# Meeting an acidic, greasy helix: questions and answers on a three-helix-face binder

## The site and its chemical problem

Q: What does this surface ask of a binder?

A: The target is a helix-turn-helix transcriptional regulator from Caulobacterales, and the site lies near the end of its chain. A helix there mixes acidic residues with greasy ones, then gives way to a loop rich in proline. A binder must answer the negative charge and also cover the oily patches. The starting design, an 88-residue minibinder, does this mainly with its helices 1 and 3. Structures and binding effects alike are computed here, not measured in a laboratory.

Target sequence: MVEAASDDLARQRQLLSTILKQIRGLRRMRAPEVAARMGLKRRTYYSFEAGEGPLDLAKIWRFADATDSDPVAIMDALQLGDPDIALRAMDNKASSILLGSYRRFNDRVGDRLTTITPNILIEAFKRPFDSLEEHLDKRDQSTERWLEENLPKMIPPEED

Starting design: MSEKFTKREKRIIRMAKKYFEMVKGGKATEKEKRYADSVAEILFEALKRLGVKPPRKKLIVLATIAFRRLSRGYSEKEVEKLIDRKLQ

Backbone model:
């Protein structure tokens, strides 16, 4: 029997397998090491890493803990179909930090959250990402100003 | 390096790579060496598009900046916008 939602699920399983292998490779860890850290028998780990069986959130969390990566980013990557989300957040844990910030906001405001309109949420959530982009630009501009001011003095005259 | 660039253009990119290596404090990685075609295309196509003829030293500086931005994870489109702004 072919599963009714098999195309989407098969895609997510294959994407998970790709993400897990890439994270392990970037951490320069071998499969038995990750399996041991996850408390899994090797056969069970290889099946998980190959994307076999159902998507298992608990194993994704354990894998991320074992590899010092971002479990929230792995899940976001599967949901959005973009493995770079998981890879880009491996070190800074961007997705886990964002979810944690939302949780603290949710806890502080409680039921008042229900009164915020979607338009207000959309505008509010733009601002932190615009700020991060500005931070990245300003960080690099200082070095570029130095290059513009000083590098020409170091370049030899054009030869004939 | 692509065949579509002149000897002068290729020299500009080679010098920019050397200054990029100076600024980073080490040799360009294999990935970074492959940026040379992207940097050349971004810079020299911008000159044609904008109709400007800046001095050679400015071209080397801009190419060095482009190498650095690509190495720090900026996309080719982001670098193109930066170079266009600096040429205006």
């Amino acid at each position: 029997m072919v599963e009714a939602a098999s195309d989407d699920l098969a895609r997510q399983r294959q994407l998970l397998s790709t993400i897990l292998k890439q994270i392990r490779g970037l951490r320069r860890m071998r499969a038995p090491e990750v399996a041991a850290r996850m408390g899994l028998k090797r056969r069970t780990y290889y099946s998980f890493e190959a994307g076999e069986g159902p998507l298992d959130l608990a194993k994704i969390w354990r894998f991320a803990d074992a590899t010092d990566s971002d479990p929230v980013a792995i899940m976001d990557a599967l949901q959005l179909g973009d493995p770079d989300i998981a890879l880009r957040a491996m070190d800074n844990k961007a997705s886990s930090i964002l979810l944690g910030s939302y949780r603290r906001f949710n806890d502080r405001v409680g039921d008042r959250l229900t009164t915020i309109t979607p338009n207000i949420l959309i505008e509010a959530f733009k601002r932190p990402f615009d700020s991060l982009e500005e931070h990245l630009d300003k960080r690099d501009q200082s070095t570029e100003r130095w290059l513009e001011e000083n590098l020409p003095k170091m370049i030899p005259p054009e030869e004939d | 390096m692509s065949e579509k660039f002149t000897k002068r253009e290729k020299r500009i990119i080679r010098m920019a790579k050397k200054y990029f290596e100076m600024v980073k404090g080490g040799k360009a990685t294999e990935k970074e060496k492959r940026y040379a075609d992207s940097v050349a295309e971004i810079l020299f196509e911008a000159l044609k598009r904008l109709g400007v003829k800046p001095p050679r030293k400015k071209l080397i500086v801009l190419a060095t900046i482009a190498f650095r931005r690509l190495s720090r994870g900026y996309s080719e489109k982001e670098v193109e916008k930066l170079i266009d702004r600096k040429l205006q």

On the target, Asp137, Asp140, Glu144 and Glu148 supply charge along the helix, Leu147 and Leu151 supply grease, and Ile155, Pro156 and Glu158 lie in the loop. Each step below alters the working design, which is the best one so far.

## Helix 1, helix 3 and the loop that follows

Q: In the binder, Tyr19 packs on the target's Leu151 and Ile155, while Arg72 pairs with Asp140 and sits near the like charge of Arg139. Is Y19H + R72T tolerated without loss of affinity?

A: Yes, predicted affinity is about unchanged, and the working design stays as it was. His19 keeps Leu151 but loses Ile155, and Thr72 hardly reaches the target. Binder Lys57 gains a hydrogen bond to the backbone of Pro152, which may offset some of the loss.

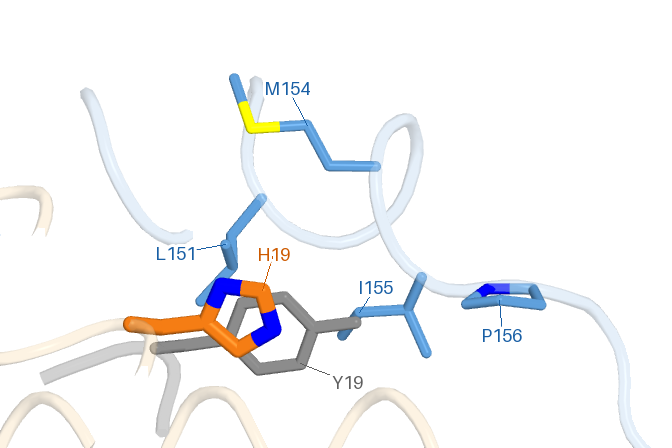
Close-up of Y19H, with the old side chain in gray, the new one in orange and target residues Leu151, Met154, Ile155 and Pro156 in blue. Throughout, dashed lines are the polar contacts of just the one model drawn; the description keeps to bonds found in a majority of the models.

Q: Binder Tyr74, in the loop after helix 3, hydrogen-bonds to the target's Asp140 and to the backbone of Leu136. If Y74V went into the binder, would the complex be more or less stable?

A: Less stable, by prediction, so the substitution is not kept. Val74 makes no lasting contact with the target. The likely reason is that valine cannot form tyrosine's side-chain hydrogen bonds.

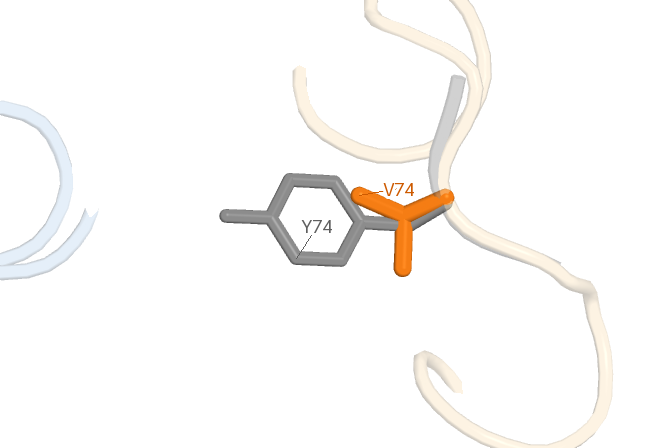
Close-up of Y74V, with the old binder laid onto the new pose and no target residue close enough to be drawn.

Q: Binder Lys57 packs on the target's Pro152 and Ile155 and hydrogen-bonds to the backbone of Ile155; Ile65 rests against Glu144 and Glu148. If the K57E + I65A variant were made, would it lose grip on the target?

A: Yes, its grip is predicted to loosen greatly, and the working design stands. The model finds no dependable placement, so no new contacts can be read. A negative charge facing an acidic surface and a smaller greasy side chain could both hurt, but the pair cannot be separated.

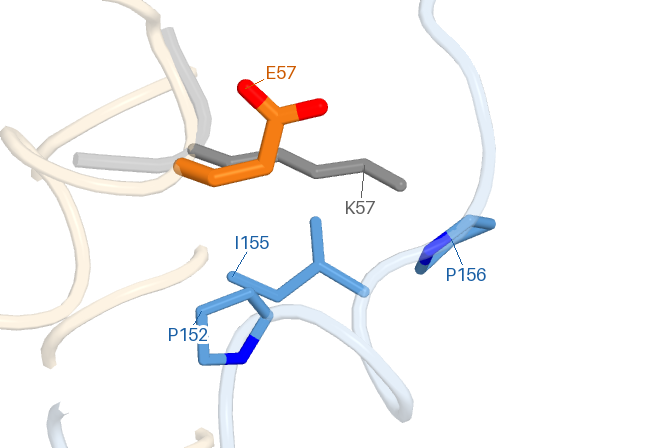
Close-up of K57E, laid onto the earlier design's pose, with target residues Pro152, Ile155 and Pro156.

## The loop end and the charged helix

Q: Binder Arg8 forms a salt bridge with the target's Glu158. Is R8F tolerated without loss of affinity?

A: Yes, with predicted affinity about the same; the working design keeps Arg8. Phe8 finds no steady partner, and Met15 of the binder lets go of Pro156. The salt bridge seems to contribute little, perhaps because other basic binder residues remain near Glu158.

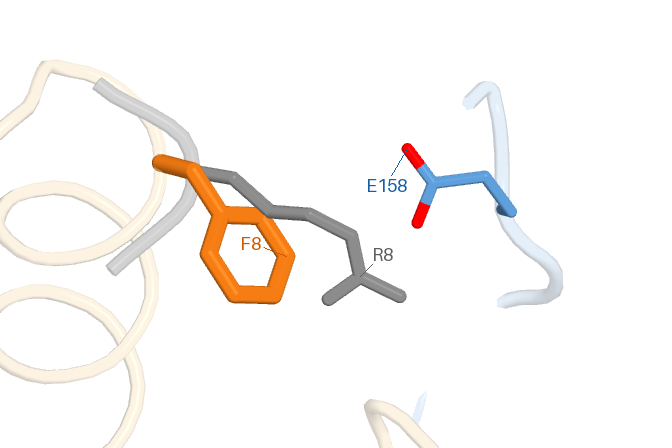
Close-up of R8F, with target residue Glu158.

Q: Binder Arg56 also pairs with Glu158, and hydrogen-bonds to the backbone of the target's Pro156. If R56F went in, would the complex be more or less stable?

A: About equally stable, the model expects, and Arg56 stays. Phe56 still packs on Glu158 without the charge pairing. New hydrogen bonds from Tyr19 and Lys57 to the target's backbone, at Met154 and Pro152, may help make up the difference.

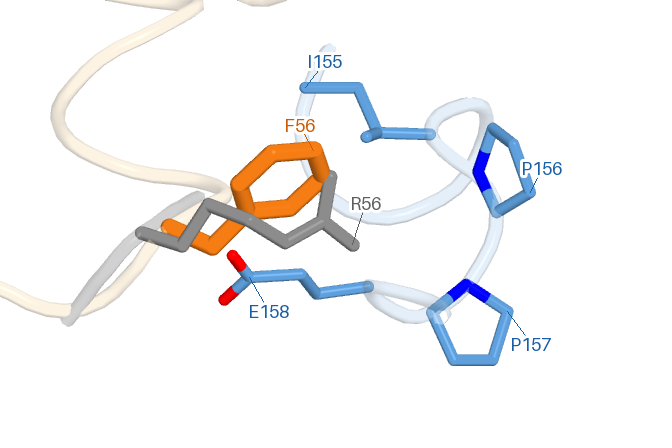
Close-up of R56F, with target residues Ile155, Pro156, Pro157 and Glu158.

Q: Binder Arg69 forms salt bridges with the target's Asp137 and Glu144. If the R69E variant were made, would it lose grip?

A: Yes, by a wide margin in the prediction, and Arg69 is retained. The binder no longer settles in a trustworthy position. Putting a negative side chain where two acids had been paired with a positive one probably creates repulsion.

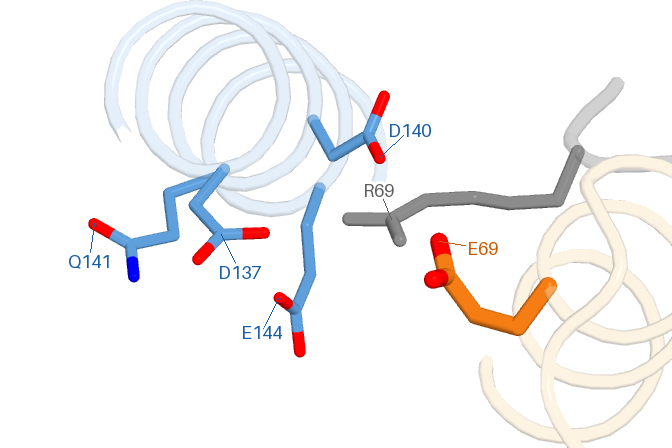
Close-up of R69E, with target residues Asp137, Asp140, Gln141 and Glu144.

Q: On helix 4 of the binder, Leu82 only grazes the target's Glu144, while Lys86 packs on Glu148 and forms a salt bridge with it. Is L82P + K86A tolerated?

A: Yes, computed affinity is about level, though the pair is not adopted. Neither new residue holds a steady contact. Ile65 now reaches Leu147, but Lys57 and Arg68 lose contacts, so the contacts do not clearly explain the balance. Proline often disturbs helices, which is a reason for caution.

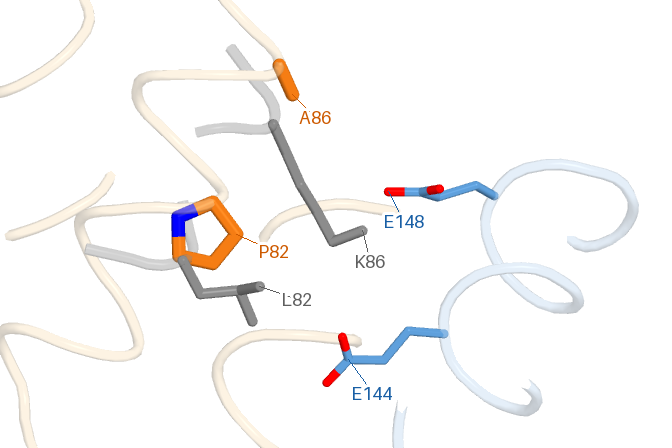
Close-up of K86A + L82P, with target residues Glu144 and Glu148.

## The middle of helix 3

Q: Ile65 packs on the target's Glu144 and Glu148, and Tyr74 holds Asp140 and the backbone of Leu136. If I65R + Y74M went into the binder, would the complex be more or less stable?

A: Far less stable, according to the prediction, so both original residues stay. No reliable pose emerges from which to read contacts. Methionine cannot replace tyrosine's hydrogen bonds, which may be part of the cause, but the share due to Arg65 is unknown.

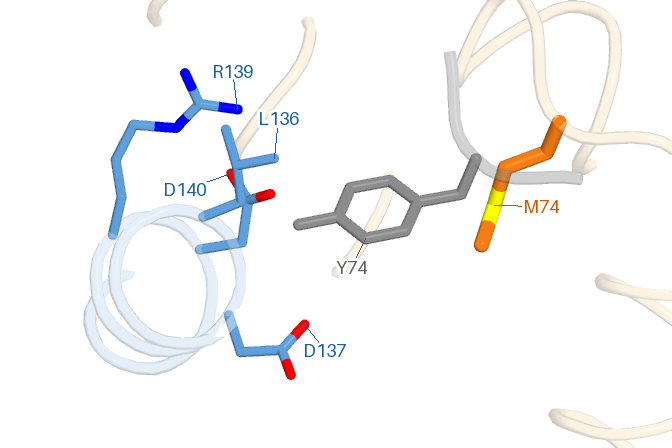
Close-up of Y74M, laid onto the earlier design's pose, with target residues Leu136, Asp137, Arg139 and Asp140.

Q: Binder Arg68 forms a salt bridge with the target's Asp140 and a hydrogen bond with Thr143. If the R68F variant were made, would it lose grip?

A: No, its grip is predicted to tighten, and R68F enters the working design. Phe68 packs on Thr143 and Leu147, and binder residues Thr64 and Ile65 also come to rest on Leu147. The gain probably reflects better cover for this greasy residue, outweighing the lost charge pair.

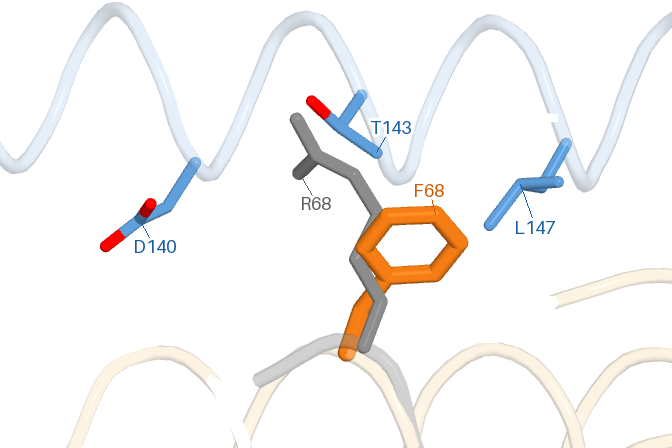
Close-up of R68F, with target residues Asp140, Thr143 and Leu147.

Q: With Phe68 in place, Arg56 still holds Glu158 and the backbone of Pro156, and binder Val61 packs on the target's Glu148, Leu151 and Pro152. Is R56H + V61Y tolerated?

A: No, a large loss of affinity is predicted, and neither substitution is kept. The modelled complex has no firm arrangement. Since R56F alone made little difference, the bulk of Tyr61 in a packed spot is a plausible culprit, but V61Y was not tried alone.

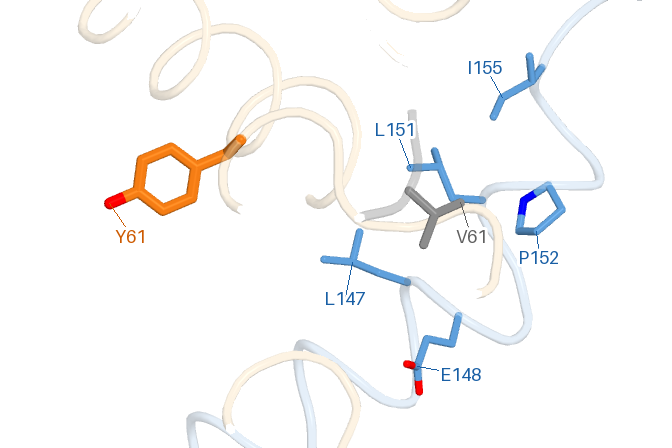
Close-up of V61Y, laid onto the earlier design's pose, with target residues Leu147, Glu148, Leu151, Pro152 and Ile155.

## Helix 1 against the greasy stretch

Q: Arg8 pairs with the target's Glu158, and Tyr19 packs on Leu151 and Ile155. If R8K + Y19F went in, would the complex be more or less stable?

A: About equally stable, by prediction; the working design does not change. Lys8 makes no steady contact, while Phe19 keeps both of tyrosine's partners and adds Met154. An aromatic ring appears to be enough at position 19, with or without its hydroxyl.

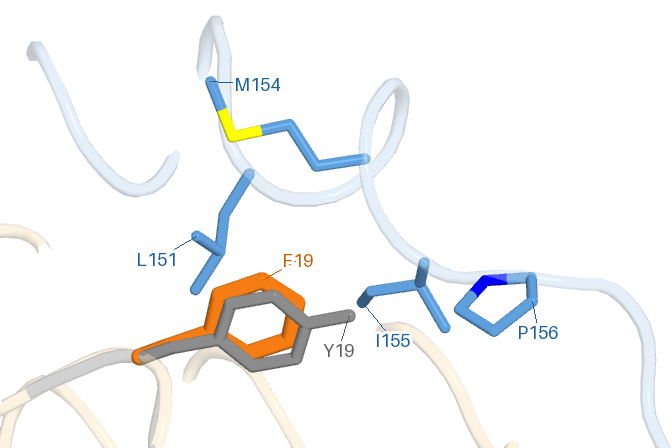
Close-up of Y19F, with target residues Leu151, Met154, Ile155 and Pro156.

Q: Tyr19 is again in question, alongside Lys86, which forms a salt bridge with the target's Glu148. If the Y19T + K86F variant were made, would it lose grip?

A: Yes, severely, the model predicts, and both substitutions are dropped. Thr19 keeps Leu151 but not Ile155, and Phe86 packs on Glu148 without a charge to offer. Losing the ring at 19 and the positive charge at 86 may both matter; the result cannot be divided between them.

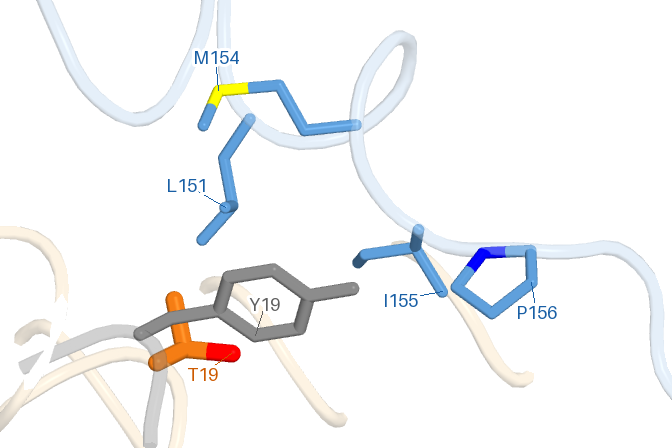
Close-up of Y19T, with target residues Leu151, Met154, Ile155 and Pro156.

## The acidic stretch of the target helix

Q: In the working design, Arg69 forms a salt bridge with the target's Glu144. Is R69N tolerated without loss of affinity?

A: No, predicted affinity falls sharply, and Arg69 remains. Asn69 has no steady partner, the whole pose shifts, and Phe68 loses Thr143. The small, uncharged asparagine probably cannot replace arginine's hold on Glu144.

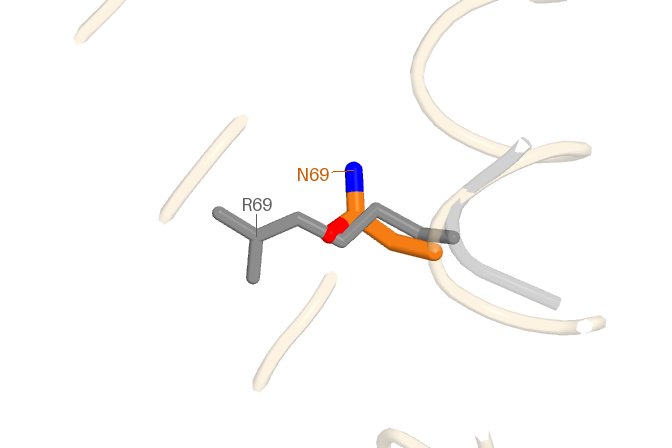
Close-up of R69N, with the old binder laid onto the new pose and no target residue close enough to be drawn.

Q: Arg8 pairs with Glu158 and Arg69 with Glu144, both on the target. If R8M + R69Y went into the binder, would the complex be more or less stable?

A: More stable, the prediction says, and both substitutions join R68F in the working design. Met8 touches nothing steadily, whereas Tyr69 packs on Asp140 and Glu144 and hydrogen-bonds to Glu144. Lys86 now pairs with Glu144 too. Tyrosine's mix of ring and polar group likely suits this spot, although the two substitutions were not tested apart.

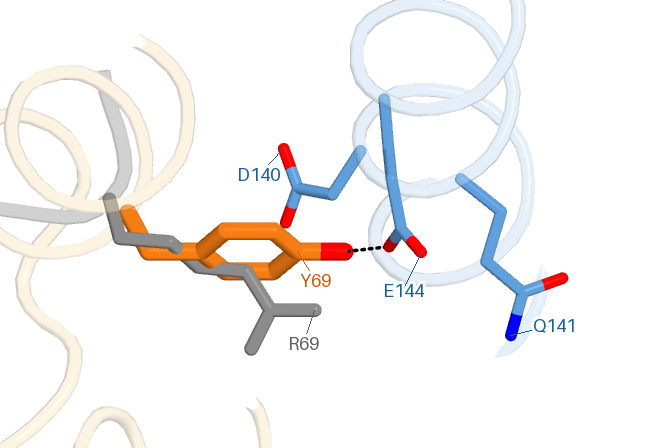
Close-up of R69Y, with target residues Asp140, Gln141 and Glu144.

Q: Binder Arg11 now forms a salt bridge with the target's Glu158. If the R11Y variant were made, would it lose grip?

A: No, its predicted grip stays about the same, and Arg11 is kept. Tyr11 makes no steady contact, so this exposed charge pair seems to add little.

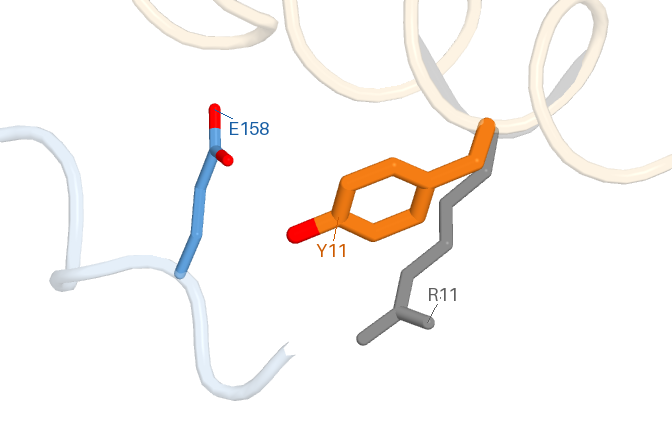
Close-up of R11Y, with target residue Glu158.

Q: Tyr74 hydrogen-bonds to the target's Asp140 and packs on it. Is Y74L tolerated?

A: No, some affinity is lost in the prediction, and Tyr74 stays. Leu74 scarcely meets Asp140, and Tyr69 stops packing there as well. As with valine, a greasy side chain cannot supply the hydrogen bond.

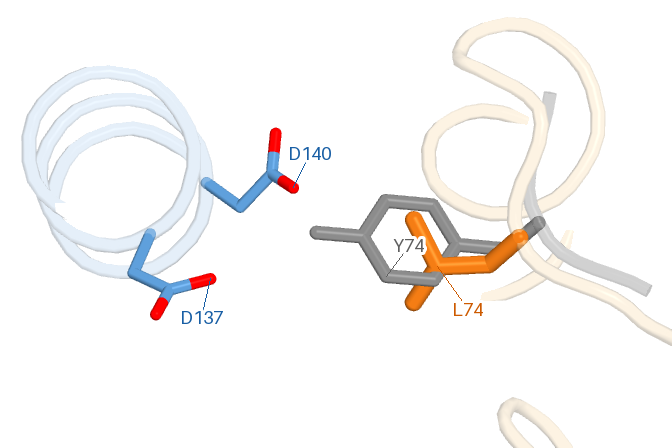
Close-up of Y74L, with target residues Asp137 and Asp140.

Q: Tyr69 packs on the target's Asp140 and Glu144 and hydrogen-bonds to Glu144. If Y69I went in, would the complex be more or less stable?

A: Far less stable, by prediction, so Tyr69 remains. No convincing pose survives. Isoleucine is greasy but has no polar group for Glu144, which probably explains much of the loss.

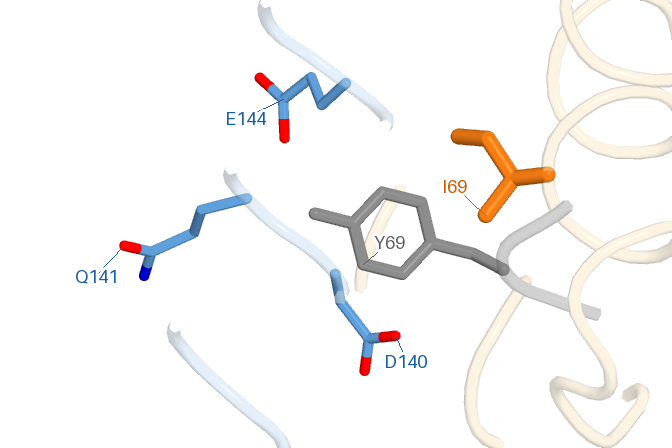
Close-up of Y69I, laid onto the earlier design's pose, with target residues Asp140, Gln141 and Glu144.

## The finished interface

Q: Which design comes out best?

A: The one carrying R8M + R68F + R69Y, predicted to bind far more strongly than the start.

Final design: MSEKFTKMEKRIIRMAKKYFEMVKGGKATEKEKRYADSVAEILFEALKRLGVKPPRKKLIVLATIAFFYLSRGYSEKEVEKLIDRKLQ

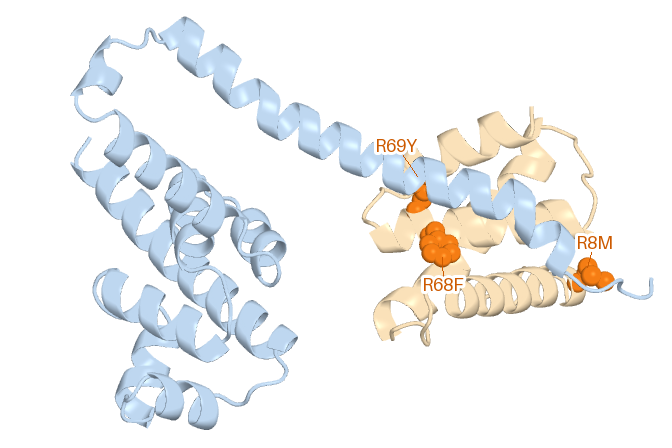
The whole final complex, with the target in pale blue, the binder in pale orange and the side chains that differ from the start as orange spheres.

## What this target wants from a binder

Q: Which positions carry the interface, and what does each need?

A: The predictions favor helix 3 as the core. Position 68 does better with an aromatic ring over Thr143 and Leu147 than with arginine. Position 69 needs a side chain that can engage Glu144: arginine serves, tyrosine appears to serve better, and glutamate, asparagine and isoleucine all fail badly. Position 74 favors tyrosine, whose hydrogen bond to Asp140 neither valine nor leucine replaces.

Q: Where is there freedom, and what is best avoided?

A: Charge pairs with Glu158 look dispensable, since R8F, R56F and R11Y each cost little in the predictions. Position 19 seems to prefer a ring, though its variants always came with another substitution. Lysine at 57, isoleucine at 65 and valine at 61 are sensible to keep, but their replacements were also tested only in pairs. Lys86 is ambiguous: its loss was tolerated in one pair and not in another. Above all, the predictions advise against adding negative charge beside the target's acids, or greasy side chains where an acid needs a polar partner.